Q: What is the target?

A: It is a DUF1543 domain-containing protein from Prochlorococcus, possibly a single domain of it.

Q: The starting binder is an 88-residue minibinder, and these are the sequences.

Target: MNLYLVVLGGKIKGGHIEMHDIRWVIGKNIESTIPKLKSEWIGNSLGLHIDSYKLIQFVDGYRIKLINRDKSKESYANKLWFINLGGYKTDEMLEQHHIEIVVATSAQEAKKKARSRWSQPIKQIHKDDHASIIHFQEYTVFLETDPQSRDDGMTPDWSGYWLIN

Starting binder: DPLFDYLSKFFEDSAGAEVVKVKDVIKIPLEDGKSVYFASVFIKHKGKLQKINAAVLSKNGKFEDIIQLYRFPGFISEEDIKKEIDEN

Computed backbone of the complex, before any changes:
Amino acid sequence: MNLYLVVLGGKIKGGHIEMHDIRWVIGKNIESTIPKLKSEWIGNSLGLHIDSYKLIQFVDGYRIKLINRDKSKESYANKLWFINLGGYKTDEMLEQHHIEIVVATSAQEAKKKARSRWSQPIKQIHKDDHASIIHFQEYTVFLETDPQSRDDGMTPDWSGYWLIN
Amino acid sequence: DPLFDYLSKFFEDSAGAEVVKVKDVIKIPLEDGKSVYFASVFIKHKGKLQKINAAVLSKNGKFEDIIQLYRFPGFISEEDIKKEIDEN
């Protein structure tokens, strides 16, 4: 079983631009995730597409594994975090977003780590969103120390336009 | 609350979703009597709570259009969403 990060795009009734949906999803492969992605989409199913996806393997020197929730004992203080750093510019209509996946023990540590990786200057007011990941359905997200200390960053495994309607 | 009312109508009409809470509202003034309101919008859709980030255009004090919608991921349990809704 694999953990994917998937970027969806599509229309919502009454909206002038696309809604974008960034999702965690679990499957044996990316194709097997499509039924769940479609079922959880809140917009119009016609024209629903995948813009990009990434298999989440190595984050901050940890290998990401999915193990049965009943078999997980504990108790690493570290968690996998999704962080969205938002910024505004006074001369632009759209919010700017910087997205990171990090390993940290708290939301405060995760945000600090994500902020340290955002090297572009932000001139405006910031708004931050965060979510930790420990369990997902019957799985636990297990963080195994990687002897090679790998980190895949945020580069997608695939980008394009994949209609899944 | 005018923003809450506007977003409630939008999500009901667009997806049959109930807006439960609107939080973290930020107003950015623009030219010619326009402003953009950024907000965290908590909805209930098919019995499940979700968080949507929205940008809403206002002109001369009236909300007119949704110009940005994003749903960001998380392994957020419904309990985590309820906790965020209840925080001030």

Where do they meet?

A: The binder's fifth strand pairs with the target strand running from Met19 to Trp24. The following binder loop lies against target Ile22, Trp24 and Phe82, with target Glu40, Ile42 and Asp129 bordering the site. All structures and binding effects here come from computation, not experiment. Each variant is compared with the reference, the best design so far.

Q: What does I28E+P73Y+E84K do to the binder?

A: It scores far above the start in predicted binding and becomes the reference. Binder Pro73 rests on target Ile22, Trp24 and Phe82. Tyr73, which has the backbone NH that proline lacks, makes a backbone hydrogen bond with Ile22 and lies against target Arg23 and Glu40. In the binder's second helix, Lys84 gains a salt bridge to target Asp129, while Glu28 touches target Tyr88 as isoleucine does. Either new bond could help.

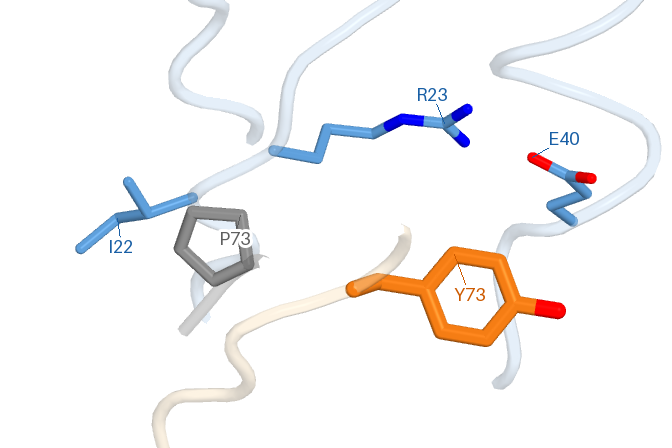
P73Y near target Ile22, Arg23 and Glu40, with the old side chain gray, the new one orange and target residues blue. Each close-up shows one of several predicted models, with close polar atoms joined by dashes; a bond that most other predictions lack is treated as absent in the text.

Q: And I26K+F75Y?

A: Predicted binding is reduced, so the reference stays. Binder Phe75 nestles among target Leu5, Ile22, Arg23, Trp24 and Phe82, whereas Tyr75 only grazes Trp24, Asp129 and Ala131. Binder Lys26 keeps target Tyr88 but loses His126, and the bridge from binder Lys84 disappears. Looser packing may be responsible.

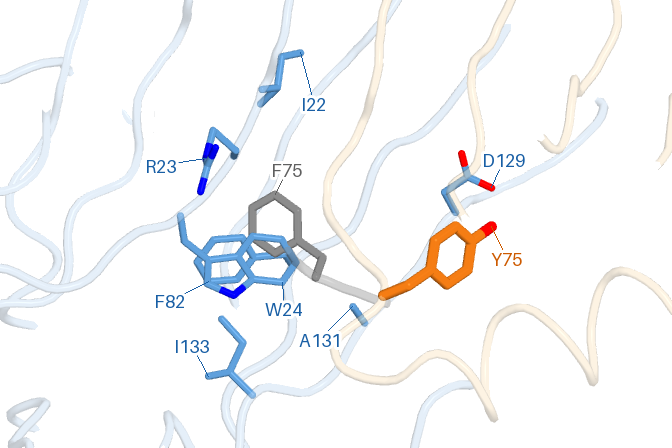
F75Y with target Ile22, Trp24, Phe82 and Asp129.

Q: How does A39Q+Q68Y+R71E fare?

A: It is far less likely to bind, by the model, and no reliable pose emerges. In the reference, binder Arg71 forms a salt bridge with target Asp21 and hydrogen-bonds to the backbone of target Glu40. Glutamate would probably repel Asp21. Binder Ala39 and Gln68 also make hydrogen bonds, to target Lys127 and Glu95, so the cause may be shared.

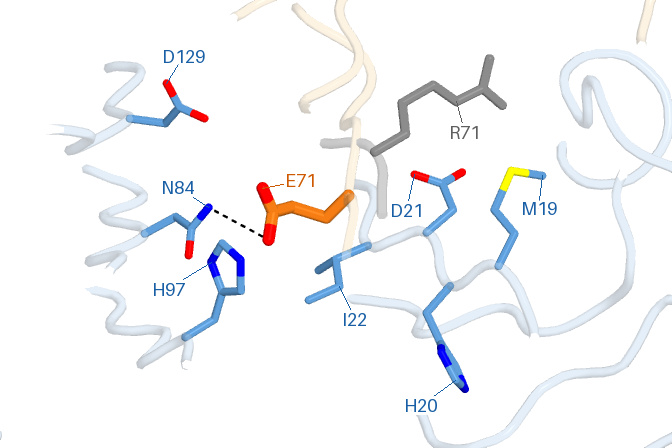
R71E with target Met19, His20, Asp21 and Ile22.

Q: What about I43D+I67L+F75Y?

A: This is predicted to be severely damaging, and the model cannot place the binder with confidence. In the reference, binder Ile43 brushes target Ile42, binder Ile67 meets target Met93 and Leu94, and binder Phe75 sits by target Trp24. Aspartate generally suits strands poorly and might unsettle the binder's sheet.

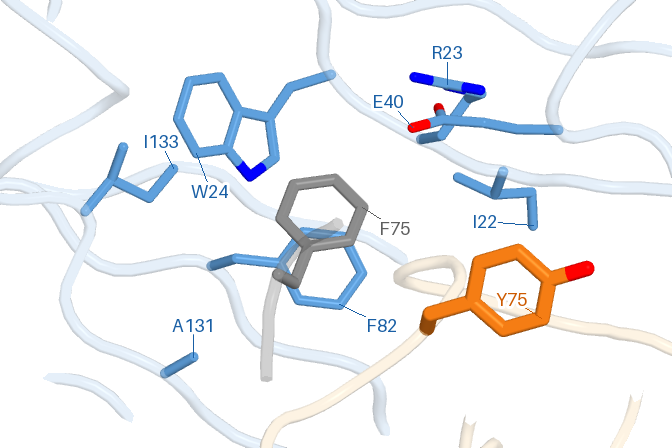
F75Y overlaid on the reference pose, near target Ile22, Trp24 and Phe82.

Q: What happens with E28D+Q50H+L69Y?

A: Predicted binding is sharply reduced. Binder Leu69, on the pairing strand, contacts target Ile12 and Met19. Tyr69 keeps both, reaches target Gly15 and Glu18, and hydrogen-bonds to the backbone of target Ile17. Binder His50 settles against target Ile42, and binder Asp28 stays on target Tyr88. These added contacts do not explain the decline.

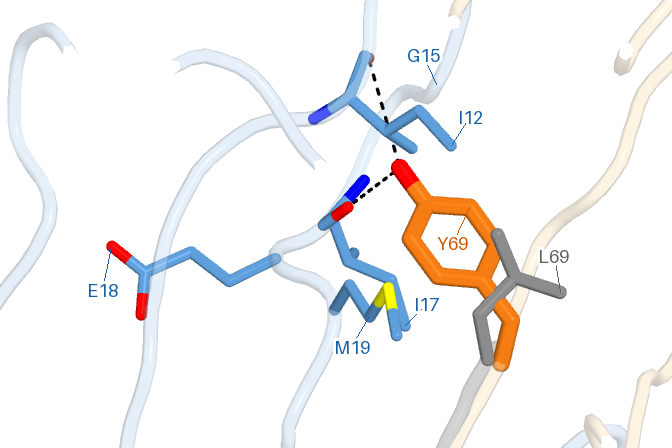
L69Y with target Ile12, Gly15, Ile17, Glu18 and Met19.

Q: And I26W+I43V+L69S?

A: It scores far below the reference, with no trustworthy pose. Serine is presumably too small and polar to cover target Ile12 and Met19 as binder Leu69 does. Binder Trp26 also adds bulk where isoleucine meets target Tyr88 and His126, while Val43 shortens a side chain with little target contact.

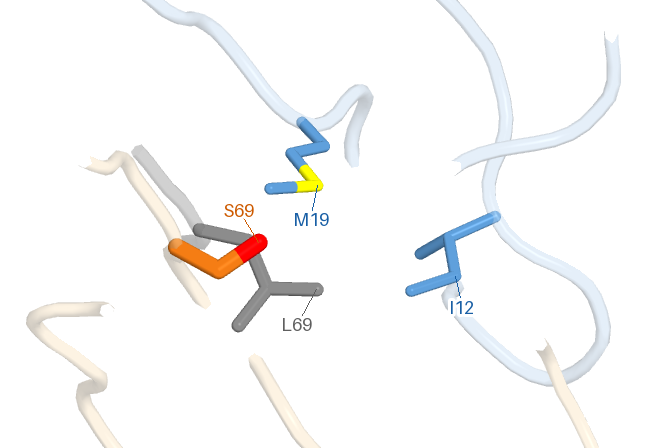
L69S with target Ile12 and Met19.

Q: What comes of F72T+F75Y?

A: The pair is predicted to be strongly damaging. Binder Phe72, just past the pairing strand, spans target Ile22, Phe82, Asn84 and Ile99. The smaller Thr72 no longer reaches Ile99. Binder Tyr75 keeps Trp24 and finds Phe136 on the target but leaves Ile22 and Phe82. The loop seems to cover this greasy surface less well.

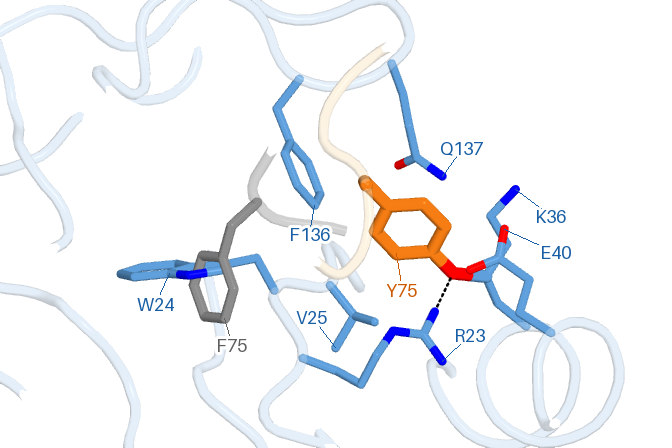
F75Y with target Arg23, Trp24 and Phe136.

Q: How about K51L+L69F?

A: By the model, it is much less likely to bind. Binder Lys51, in the fourth strand, forms a salt bridge with target Asp129 that leucine cannot make. Binder Phe69 retains leucine's contacts with target Ile12 and Met19 and its backbone bond to His20. The lost charge pair is a plausible cause, though the ring may also fit poorly.

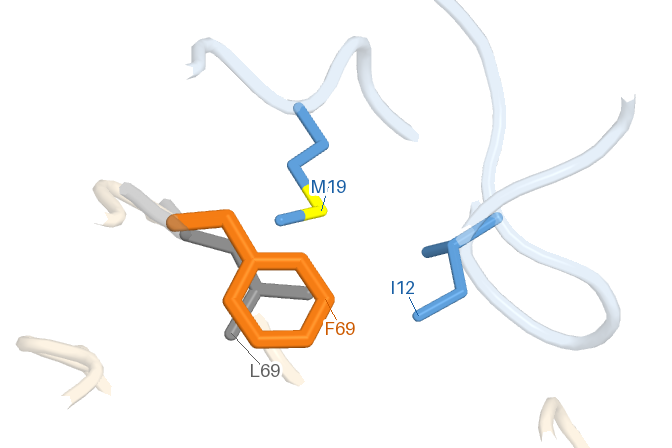
L69F with target Ile12 and Met19.

Q: What does S40V+R71L+F72V give?

A: Predicted binding falls steeply. Binder Leu71 preserves the strand pairing with target His20 and Ile22 but gives up arginine's bonds to Asp21 and Glu40. Binder Val72 loses target Ile22 and Ile99, and binder Val40 drops serine's faint contact with target Lys127. Polar anchoring and hydrophobic packing shrink together.

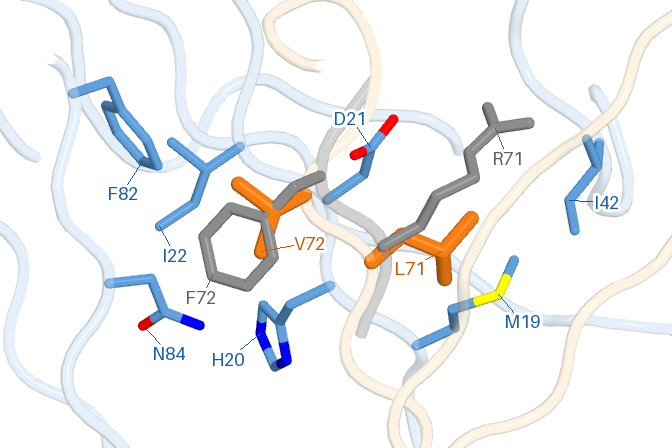
R71L and F72V with target Asp21, Ile22, Phe82 and Asn84.

Q: And E28D+R71L+I76V?

A: It scores below the reference in the model. Binder Leu71 again lacks the bonds to target Asp21 and Glu40, this time with binder Phe72 retained. Binder Asp28 only skims target Tyr88, and binder Val76 loses a light touch on target His130 and Ala131. The bridge from binder Lys84 also goes, so lost charge pairing may contribute, despite a new bridge from binder Lys48 to Glu40.

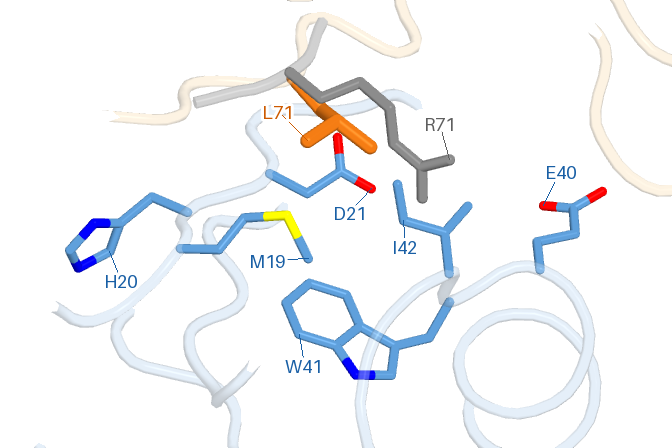
R71L with target Met19, Asp21, Glu40 and Ile42.

Q: What is the result of Q50R+R71W+F72L?

A: It is predicted to be highly damaging. Binder Trp71 reaches target Trp41 and hydrogen-bonds to Asp21, but loses the salt bridge and the backbone pairing. Binder Leu72 keeps target Phe82 and meets Asp129 while leaving Ile22, Asn84 and Ile99. Binder Arg50 just brushes target Glu40. A hydrogen bond and extra bulk apparently cannot offset these losses.

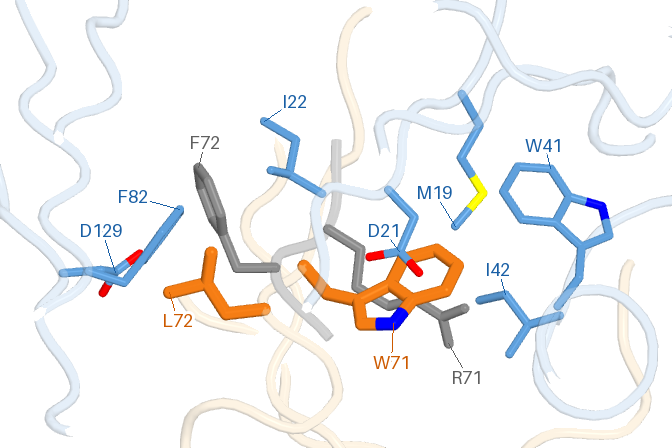
R71W and F72L with target Asp21, Trp41, Phe82 and Asp129.

Q: How does E28D+Y70W+F75E compare?

A: It is predicted to be tolerated, scoring about level, and the reference stands. Binder Trp70 extends tyrosine's contact with target His20 to Ile22 and His97. Binder Glu75 abandons the patch around target Trp24 for Phe136 and a salt bridge with target Lys36. Binder Asp28 still touches target Tyr88. Gains and losses may cancel.

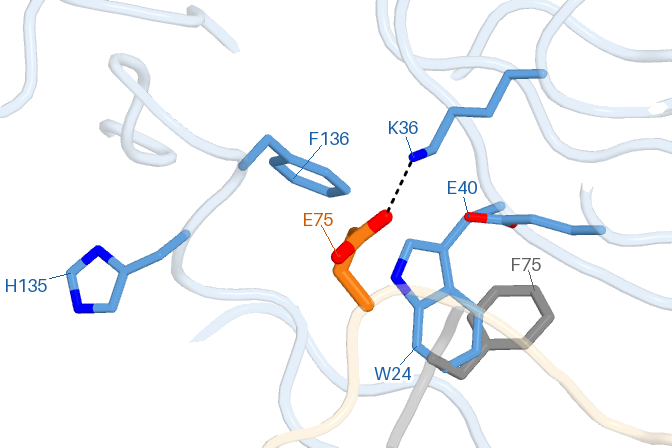
F75E with target Trp24, Lys36 and Phe136.

Q: What about V36Y+F75Y+I76L?

A: Predicted binding is improved, and this becomes the reference. In the third strand, binder Tyr36 adds target Leu94 to valine's contact with Met93. Binder Tyr75 holds target Trp24 and Phe82, trading Leu5, Ile22 and Arg23 for Ile133 and Phe136. Binder Leu76 sits more firmly on target Ala131. F75Y also appears in lower-scoring variants, so its effect may depend on its companions, or they may supply the gain.

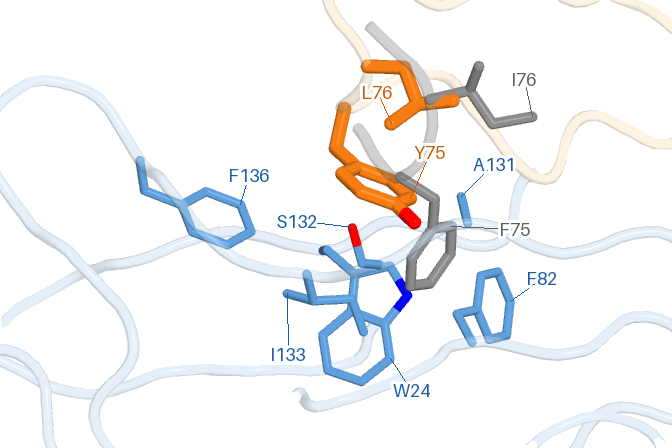
F75Y and I76L with target Trp24, Phe82, Ala131, Ile133 and Phe136.

Q: And Q68R+F72I+Y75F?

A: This is less likely to bind, by the model, and is not kept. Binder Arg68 touches target Leu94 but loses glutamine's hydrogen bond to the Glu95 backbone. Binder Ile72 falls short of target His97 and Ile99, which phenylalanine reaches here. Binder Phe75 exchanges target Ile133 and Phe136 for Ala131. Any of these could contribute.

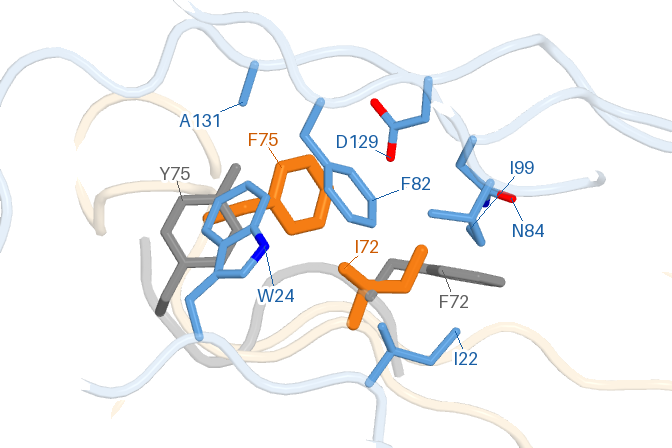
Y75F and F72I with target Ile22, Trp24, Phe82, Ile99 and Ala131.

Q: What does P2A+Y75H do?

A: It is predicted to be advantageous and takes over as the reference. Neither proline nor alanine at binder position 2 makes steady target contact. Binder His75 keeps target Trp24 and Ile133 but releases Phe82 and Phe136, while binder Tyr73 gains a hydrogen bond to target Asp129. A smaller ring might let the loop settle differently, though an indirect effect of P2A remains possible.

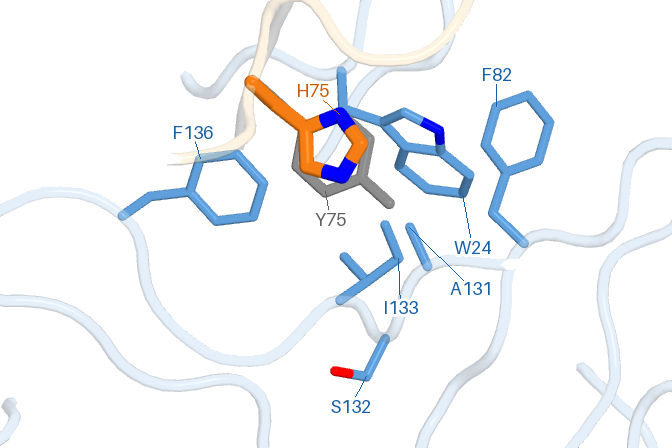
Y75H with target Trp24, Phe82, Ile133 and Phe136.

Q: How does Y36V+F72I+N88D do?

A: It scores well below the reference in predicted binding. Binder Ile72 again misses target His97 and Ile99. Binder Val36 scarcely reaches target Met93, and binder Asp88 loses the backbone hydrogen bond that asparagine makes to target Lys127. Each replacement thins a contact, so the cost may be spread among them.

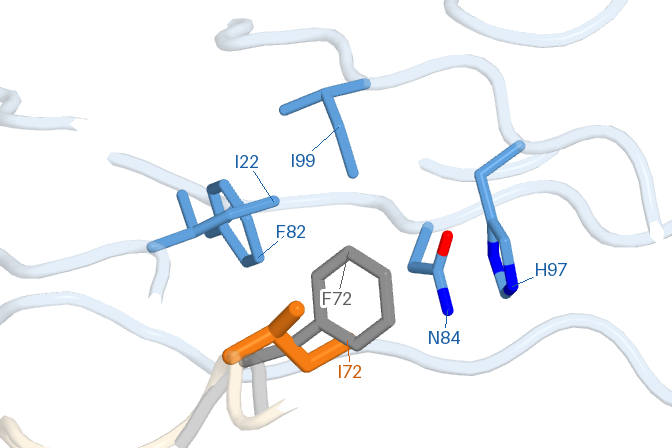
F72I with target Ile22, Phe82, Asn84, His97 and Ile99.

Q: And D13E+I26Y+R71L?

A: Predicted binding is greatly reduced. Binder Glu13 stays marginal at target Lys13, and binder Tyr26 meets target Ile125 just as isoleucine does. Binder Leu71 gains packing on target Met19 and Ile42 but forfeits the bonds to Asp21 and Glu40, making it the likeliest cause.

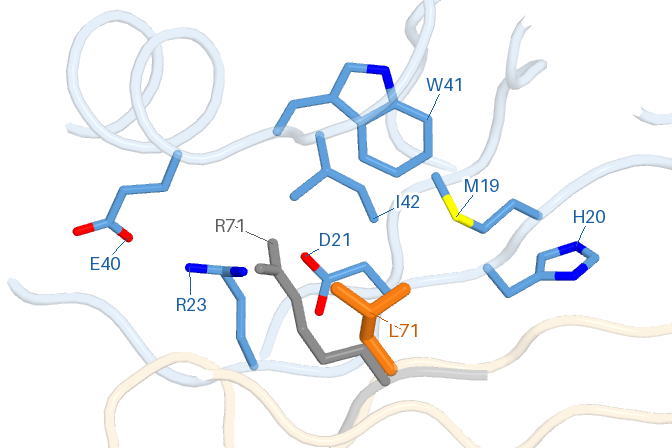
R71L with target Met19, Asp21, Glu40 and Ile42.

Q: Which design is best overall?

A: It is the one carrying P2A+I28E+V36Y+P73Y+F75H+I76L+E84K, which has a confidently modelled interface and far better predicted binding than the start.

Final binder: DALFDYLSKFFEDSAGAEVVKVKDVIKEPLEDGKSYYFASVFIKHKGKLQKINAAVLSKNGKFEDIIQLYRFYGHLSEEDIKKKIDEN

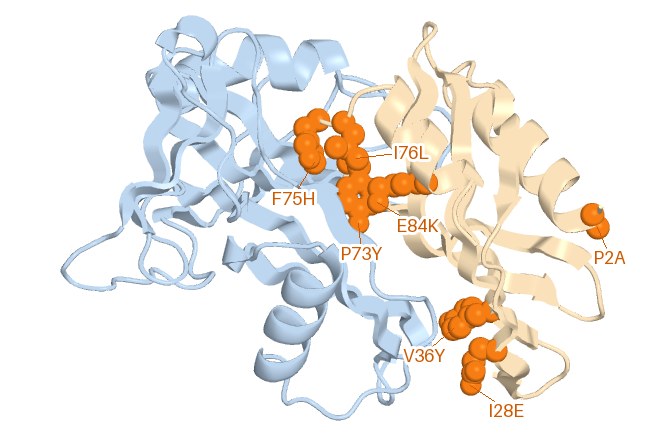
The final complex, with the target pale blue, the binder pale orange and side chains that differ from the start as orange spheres.

Q: What does this target want from a binder?

A: The predictions favor a strand paired with target His20 and Ile22, organized around three binder side chains. Leu69 supplies a medium-sized hydrophobic group beside target Met19. Arg71 supplies positive charge for target Asp21 and a hydrogen bond to the Glu40 backbone. Phe72 supplies a ring broad enough to span target Ile22, Phe82, Asn84, His97 and Ile99. Every variant replacing one of these scores lower, though always alongside other replacements.

Around that core, the model favors binder Lys51, Lys84 and Tyr73 as partners for target Asp129. The best design also sets binder Tyr36 on target Met93, Leu76 on target Ala131 and Glu28 against target Lys123. Binder position 75 is more permissive, with histidine against target Trp24 and Ile133 in the best combination.

The predictions argue against an aromatic or small polar residue at binder position 69, losing the positive charge at 51 or 71, and shrinking the ring at 72.